# A helical minibinder against a cupin domain

The binder covered a stretch of β-sheet, its bordering loops and a nearby helical segment on an (S)-ureidoglycine aminohydrolase cupin domain-containing protein from Actinomycetes. This surface mixed aromatic and small side chains with several charged ones, and the 76-residue minibinder met it mainly through its fourth helix.

Target sequence: MNVIHNVAEITWPEPAEIAADRVTSGSPTASTLTLHSTKAAEFGLWYSTPGAFTTNHEGYEEYFHVIEGEGELVRDDGSRIPLIAGTTVYLEAGWRGRWVIRKTIIKSYTTVVGV

Starting binder: DKELELKKVLEFIAKEDPEFYEALMNIKNPKLKKKAFDELIELYRKYGGDVQSMEFRADFRILRQKIMQEIEEDNQ

Predicted structure:
């Protein structure tokens, strides 16, 4: 059983810089705490410090909830999805865009492959 | 360094997914084995060697499914 009552309880693995060829602004660093994995799915927590970087959900979908922070997702057409504490997002397989993070975002996520 | 990158991704696999590791090591078809290893190296590079990232882990699960299917087809 994996239970985390608040962000202060999170023991983050050592953070890493977002890969340079994905970064479009700043020097964001991220950490992922995997709570549980199955063959098809992963459940965890993630943060990234301010910056902007690309993401491509080829072959997997994601459901996430923003616990804290501020930023947006920017779609390929330039439209923006604001991200604040309480925001819940579903990203379909094949979704492409970029994160723009202004205040460190912490999210709870699930990814599912095979879709 | 391609050899070092392969070593690091195989260490990750051996620890996190021993069934897949065994399947990789037991590939008898040298073309399939080279293809599988090259794909794993490319994935490792795509995320700057960060095997702990959620993005790497999601893509790894996809690649693992693809490679396992190819191994099973090759064994028929």
């Amino acid at each position: 059983m994996n239970v985390i009552h608040n962000v202060a309880e999170i023991t983050w693995p050592e953070p890493a810089e977002i890969a340079a060829d994905r970064v479009t602004s700043g020097s964001p660093t991220a950490s992922t705490l995997t709570l549980h994995s199955t063959k098809a799915a992963e459940f965890g927590l993630w943060y990234s410090t301010p910056g902007a970087f690309t993401t491509n959900h080829e072959g997997y979908e994601e459901y996430f909830h923003v616990i804290e922070g501020e930023g947006e997702l920017v779609r390929d057409d330039g439209s923006r999805i604001p991200l604040i504490a309480g925001t819940t997002v579903y990203l379909e397989a094949g979704w492409r865009g970029r994160w723009v993070i202004r205040k460190t975002i912490i999210k709870s996520y699930t990814t599912v492959v095979g879709v | 360094d391609k050899e070092l990158e392969l070593k690091k991704v195989l260490e990750f696999i051996a620890k996190e997914d021993p069934e897949f590791y065994e399947a990789l090591m037991n590939i008898k078809n040298p073309k399939l084995k080279k293809k599988a290893f090259d794909e794993l190296i490319e994935l490792y590079r795509k995320y700057g060697g960060d095997v702990q990232s959620m993005e790497f882990r999601a893509d790894f699960r996809i690649l693992r499914q693809k490679i396992m299917q190819e191994i099973e087809e090759d064994n028929q």

All structures and outcomes here were predicted by computer, and none was measured. Each binder mutant was compared with the template, meaning the best design up to that point.

## Arg61 to Val

Arg61, on the binder's fourth helix, hydrogen-bonded to the backbone of target Thr38 and lay against Ala41 and Val113. Computationally, the mutant carrying Val bound far less favorably than the template. It could not be placed reliably, perhaps because a short hydrocarbon offered the target loop neither a hydrogen bond nor a positive charge.

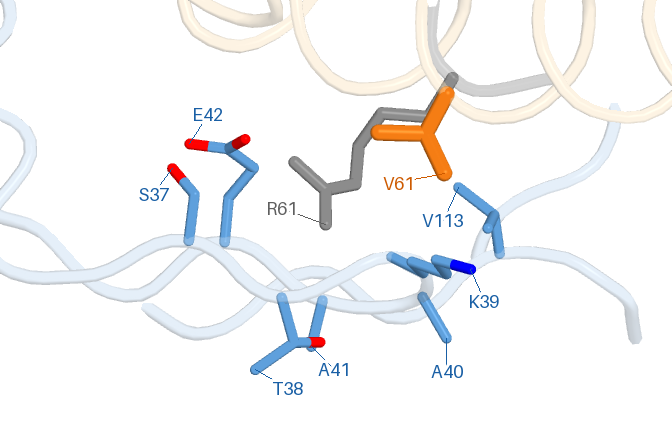
Binder Arg61 (gray) to Val (orange), with target residues including Thr38, Ala41 and Val113 in blue. In every panel, a dashed line is a polar contact in that particular model; some don't hold up in repeat predictions, and the text doesn't count them.

## Ala58 to Ile and Arg61 to Asp

Binder Ala58 rested on target Tyr60, one helical turn from Arg61 and its loop contact. The model indicated that substituting Ile and Asp greatly weakened the interface. No dependable pose emerged. Losing Arg61 could have been enough, so the effect of Ile remained unknown.

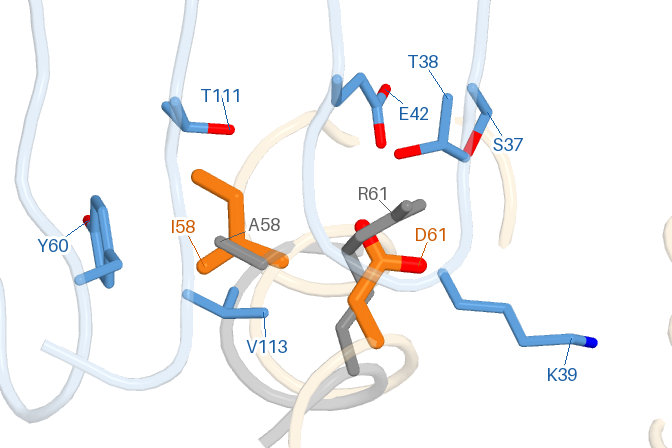
Ala58 to Ile and Arg61 to Asp, near target Thr38, Glu42 and Tyr60.

## Tyr47 to Ile and Arg61 to Glu

Tyr47, on the binder's third helix, only grazed target Ala19 and Arg22, while Arg61 held the Thr38 backbone. The double mutant was expected to lose much of its affinity. Its placement was uncertain, and although repulsion between binder Glu61 and target Glu42 was plausible, the two substitutions could not be separated.

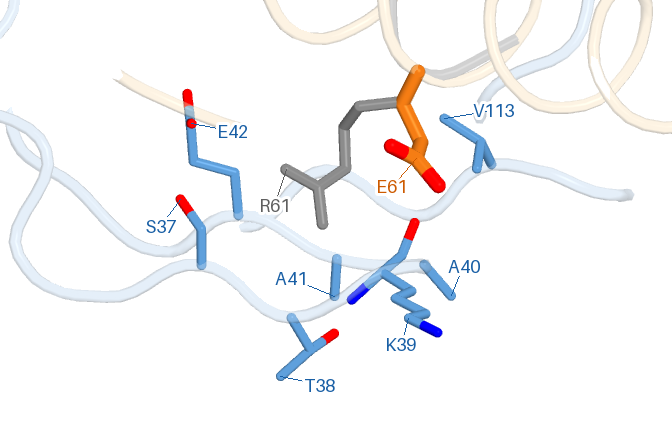
Arg61 to Glu, laid onto the template's pose beside target Thr38 and Glu42.

## Glu55 to Ser

Binder Glu55, early in the fourth helix, formed a salt bridge with target Arg22. With Ser there, predicted binding was poorer than the template's. No convincing complex formed, probably because a short, neutral side chain could not replace the ion pair.

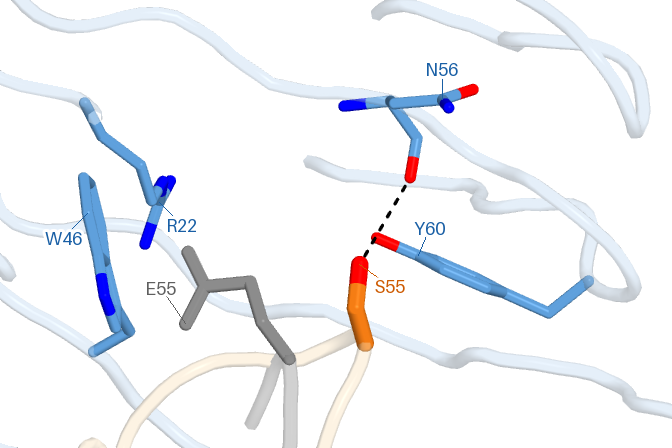
Glu55 to Ser, with target Arg22, Trp46 and Tyr60.

## Glu19 to Tyr

Glu19, on the binder's second helix, brushed target Lys39. Tyr left the modelled interface about as strong as before and was not kept. The ring found no lasting partner, suggesting that this peripheral position contributed little, although binder Met54 gained a contact with target Glu62.

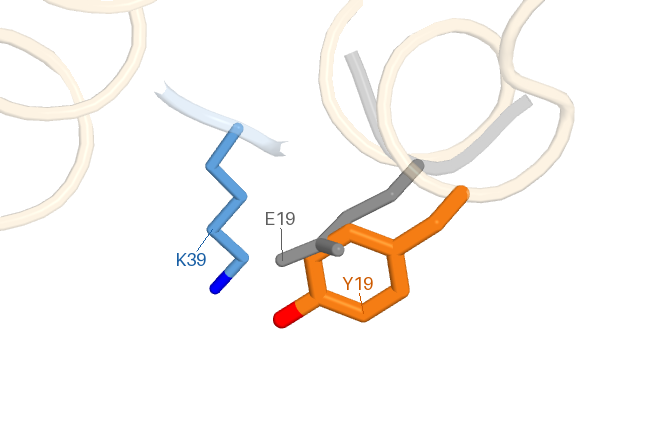
Glu19 to Tyr, with target Lys39.

## Met54 to Ser and Ile62 to Ser

Binder Met54 lay against target Trp46 and Tyr109 and made a backbone hydrogen bond to Thr32. Two turns along, binder Ile62 covered target Gly59, Tyr60 and Val113. Serine at both positions brought a large predicted loss of affinity. The pose was unresolved, and reduced packing was the likely cause, though neither site could be singled out.

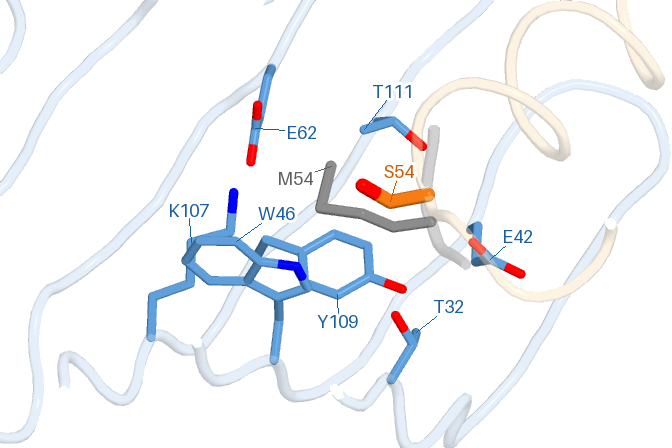
Met54 to Ser, among target Thr32, Trp46 and Tyr109.

## Ala58 to Glu

The methyl group of binder Ala58 sat against target Tyr60. In the calculation, the Glu mutant bound much less favorably than the template. There was no trustworthy pose to inspect, but burying a longer, charged side chain in the middle of the interface would presumably be costly.

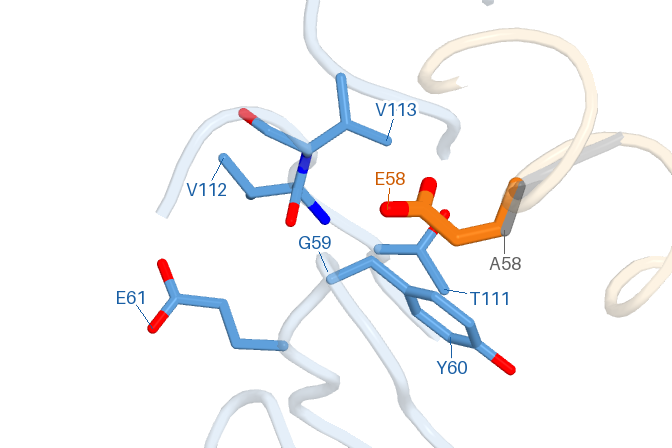
Ala58 to Glu, laid onto the template's pose near target Tyr60, Thr111 and Val113.

## Met54 to Gln and Ala58 to Val

Both binder residues touched target aromatics, Met54 meeting Trp46 and Tyr109, and Ala58 meeting Tyr60. According to the model, Gln and Val together left the interface about equally strong, and the template stayed. Gln54 preserved the old contacts, packed against target Thr32 and hydrogen-bonded to Glu62. Val58 remained on Tyr60, and binder Arg64 reached target Lys39. Both substitutions seemed tolerated, though a gain from one could have hidden a loss from the other.

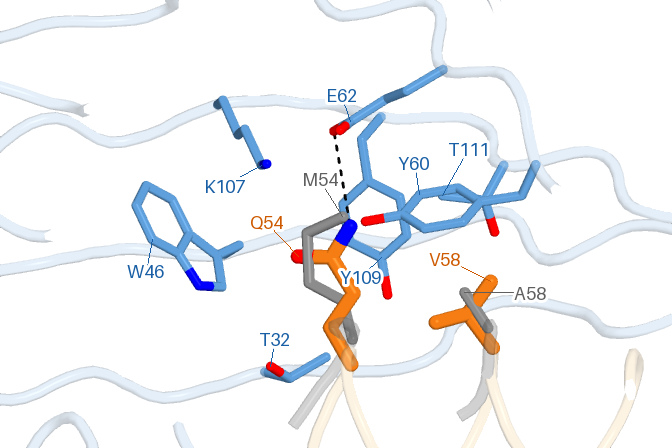
Met54 to Gln and Ala58 to Val, with target Thr32, Tyr60, Glu62 and Tyr109.

## Glu55 to Gln

Gln kept the shape of binder Glu55 while removing the charge that paired with target Arg22. This mutant was predicted to lose affinity, and it had no reliable pose. Taken with the Ser result, that pointed to charge as the useful feature.

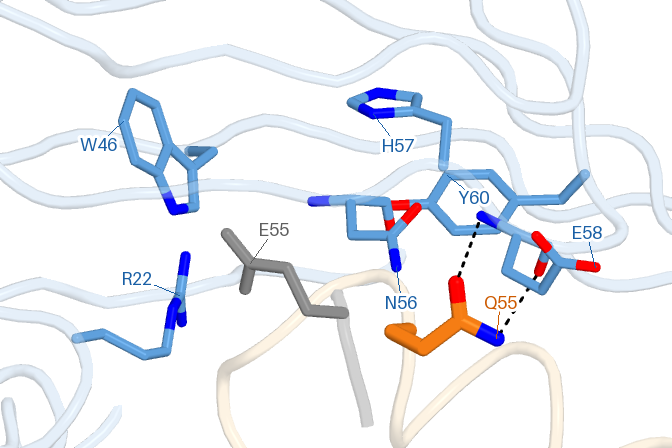
Glu55 to Gln, with target Arg22, Asn56 and Tyr60.

## Arg61 to Lys

Binder Arg61, which touched target Thr38, Ala41 and Val113, was exchanged for another basic residue. Computationally, the Lys mutant bound far more favorably, and it became the template.

Lys61 retained those contacts and added a hydrogen bond to target Ser37, a salt bridge with Glu42 and packing against Lys39 and Ala40. Its compact ammonium group probably fitted this turn better than the broad guanidinium. Elsewhere, binder Met54 traded target Trp46 for Glu62 and Thr111.

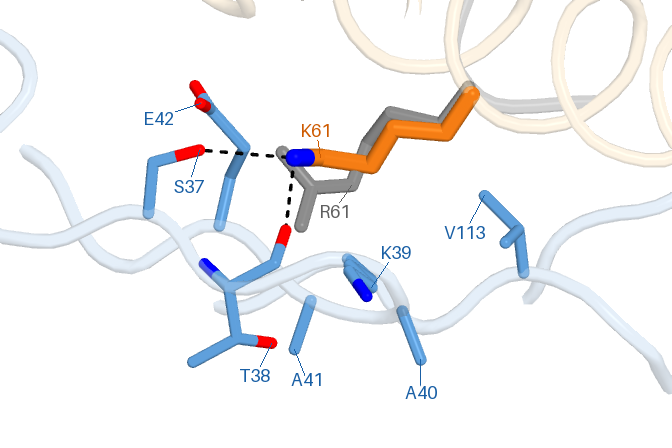
Arg61 to Lys, beside target Ser37 through Glu42 and Val113.

## Lys61 to Gln and Gln65 to His

Binder Lys61 engaged the target from Ser37 to Glu42, whereas Gln65, a turn further on, skimmed target Lys39, Val113 and Gly114. The model had this pair of substitutions weakening the interface severely. Gln61 kept only Thr38 and Val113, while His65 leaned on target Lys39 and Val115. Losing the lysine's charge and contacts seemed the likeliest cause, though His65 was not tested alone.

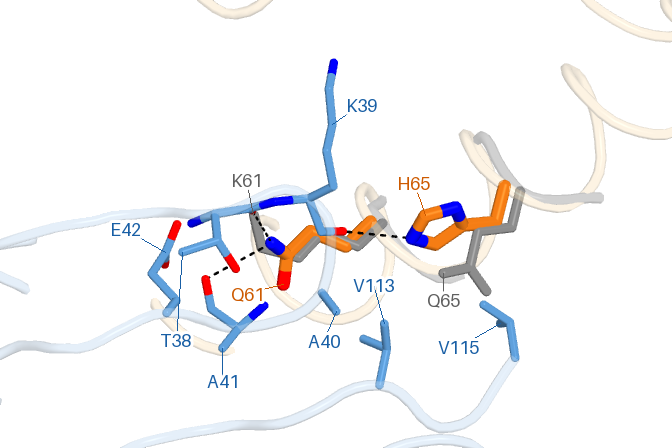
Lys61 to Gln and Gln65 to His, with target Thr38, Lys39, Val113 and Val115.

## Glu19 to Tyr alongside Lys61

Binder Glu19 still made only glancing contact with target Lys39. The Tyr mutant was expected to keep roughly the template's affinity and was not carried forward. Once more the ring made no stable contact, consistent with a minor role at the rim.

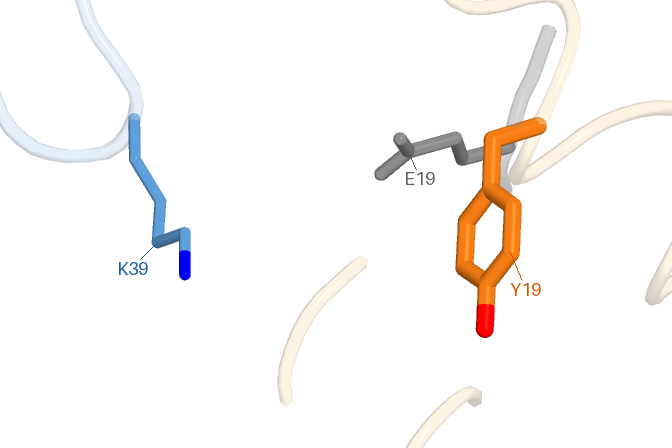
Glu19 to Tyr, shown with target Lys39.

## Gln52 to His and Glu55 to Met

Gln52, in the loop before the binder's fourth helix, scarcely reached target Thr32, and Glu55 paired with target Arg22. Computed binding was far poorer with His and Met. His52 hydrogen-bonded to the backbones of target Glu14 and Thr32, Met55 lay against target Arg22, Thr55, Asn56 and Tyr60, and binder Asp50 took over the salt bridge. These additions apparently did not offset losing Glu55's charge and the backbone bond from binder Met54 to Thr32.

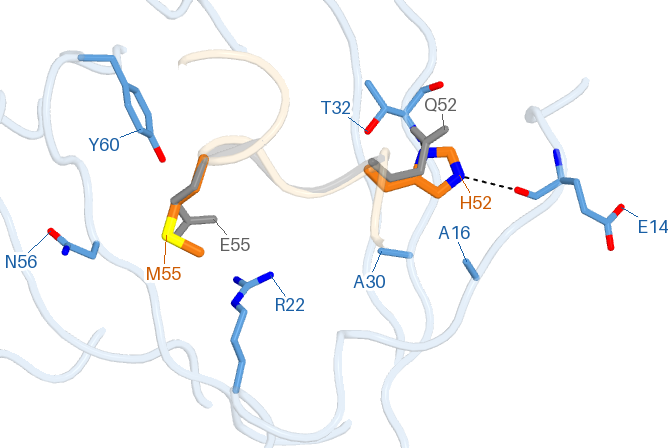
Gln52 to His and Glu55 to Met, with the old binder laid onto the new pose near target Glu14, Arg22 and Thr32.

## Met54 to His and Ile62 to Val

Binder Met54 now touched target Thr32, Glu62, Tyr109 and Thr111, while Ile62 covered target Gly59, Tyr60 and Val113. In the model, His and Val strengthened the interface, and both entered the template.

His54 hydrogen-bonded to target Lys107 and regained Trp46, and Val62 kept the isoleucine's partners. Binder Tyr47 and Ala58 picked up target Arg22 and Thr111, respectively, although Lys61 lost its salt bridge. The new hydrogen bond or a closer seating of the helix may have helped, but neither substitution was isolated.

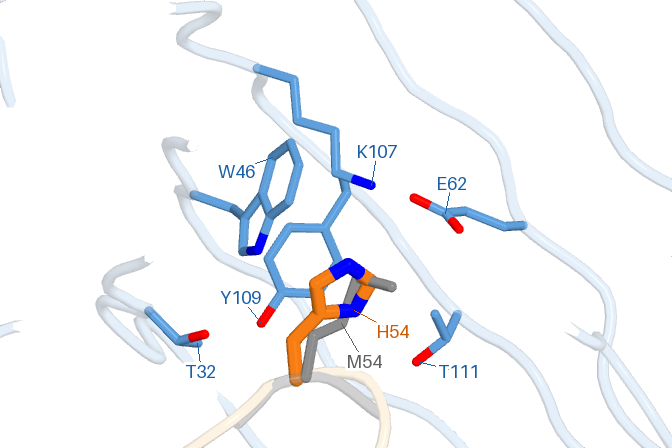
Met54 to His, with target Trp46, Lys107 and Tyr109.

## Ser53 to Ala and His54 to Gln

Binder loop residue Ser53 lightly touched target Thr32, and His54 bonded to target Lys107 beside Trp46 and Tyr109. The mutant was predicted to gain affinity and became the template.

Ala53 remained marginal, while Gln54 gave up Trp46 and hydrogen-bonded to both target Glu62 and Lys107. An amide can donate to a carboxylate while accepting from an ammonium group, which plausibly suited this site. Ala53 may also have contributed, especially as Gln54 had brought no net gain earlier alongside Val58.

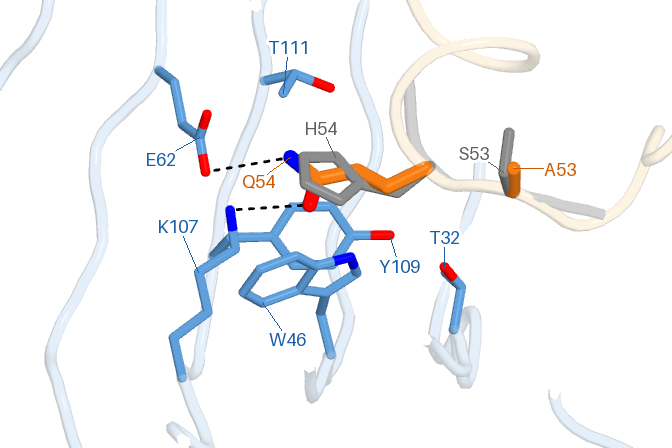
Ser53 to Ala and His54 to Gln, with target Thr32, Glu62 and Lys107.

## Gln54 to Tyr and Ala58 to Tyr

Binder Gln54 bridged target Glu62 and Lys107, and Ala58 fitted against target Tyr60 and Thr111. With two tyrosines, calculated binding fell far below the template's. No clear pose was found, and either ring might have crowded the helix off the sheet.

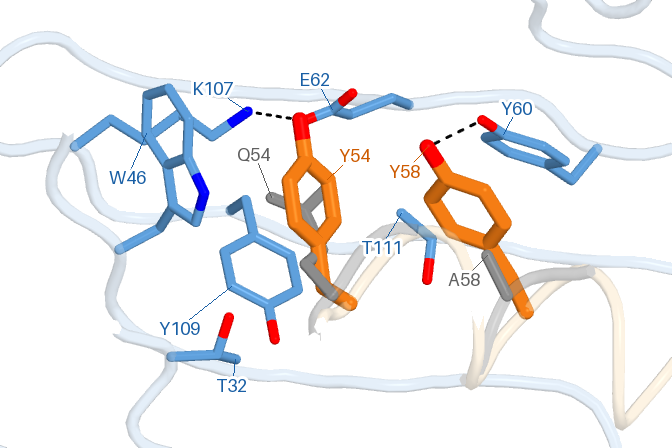
Gln54 to Tyr and Ala58 to Tyr, with target Tyr60, Glu62, Lys107 and Thr111.

## Lys61 to Glu

Binder Lys61 hydrogen-bonded to target Ser37 and Thr38 and lay against Ala41, Glu42 and Val113. Reversing its charge greatly weakened the modelled interface and left the pose undetermined. A carboxylate could not donate those hydrogen bonds and was probably repelled by Glu42.

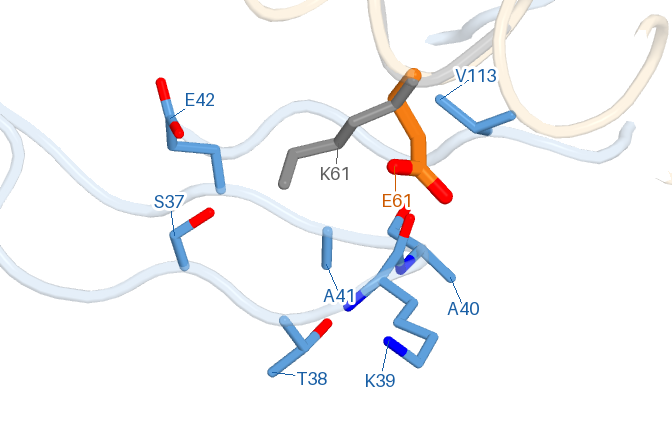
Lys61 to Glu, laid onto the template's pose beside target Ser37, Thr38 and Glu42.

## The design with Ala53, Gln54, Lys61 and Val62

The best design carried Ser53 to Ala, Met54 to Gln, Arg61 to Lys and Ile62 to Val. Its predicted binding was far better than the starting binder's, and its interface was modelled with confidence.

Final binder: DKELELKKVLEFIAKEDPEFYEALMNIKNPKLKKKAFDELIELYRKYGGDVQAQEFRADFKVLRQKIMQEIEEDNQ

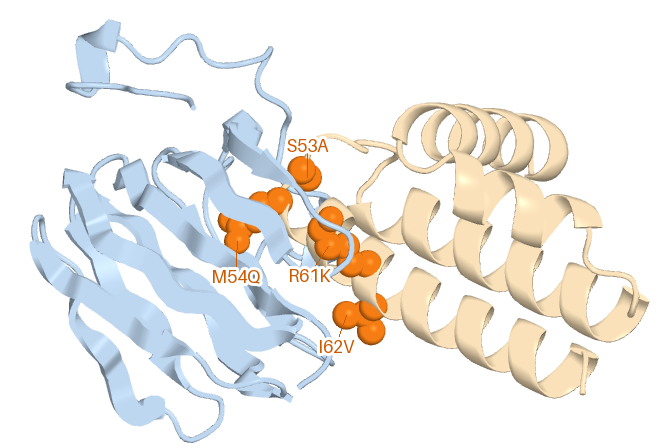
The final complex, with the target pale blue, the binder pale orange and side chains that differ from the start as orange spheres.

## What the predictions favored

The binder's fourth helix carried the interface. The clearest preference was for Lys at position 61, donating hydrogen bonds to target Ser37 and the Thr38 backbone near Glu42. Arg was much less favorable there, and neutral or acidic replacements appeared only in poorly ranked mutants. Position 55 favored a negative charge opposite target Arg22, while binder Arg57, never varied, paired with target Glu42.

At position 54, the best designs combined packing on target Tyr109 with hydrogen bonding, from His to Lys107 or from Gln to both Lys107 and Glu62. Position 58 suited a small nonpolar residue against target Tyr60, and position 62 accepted Val or Ile over Tyr60 and Val113. The predictions argued against Glu at 58, paired tyrosines at 54 and 58, and paired serines at 54 and 62.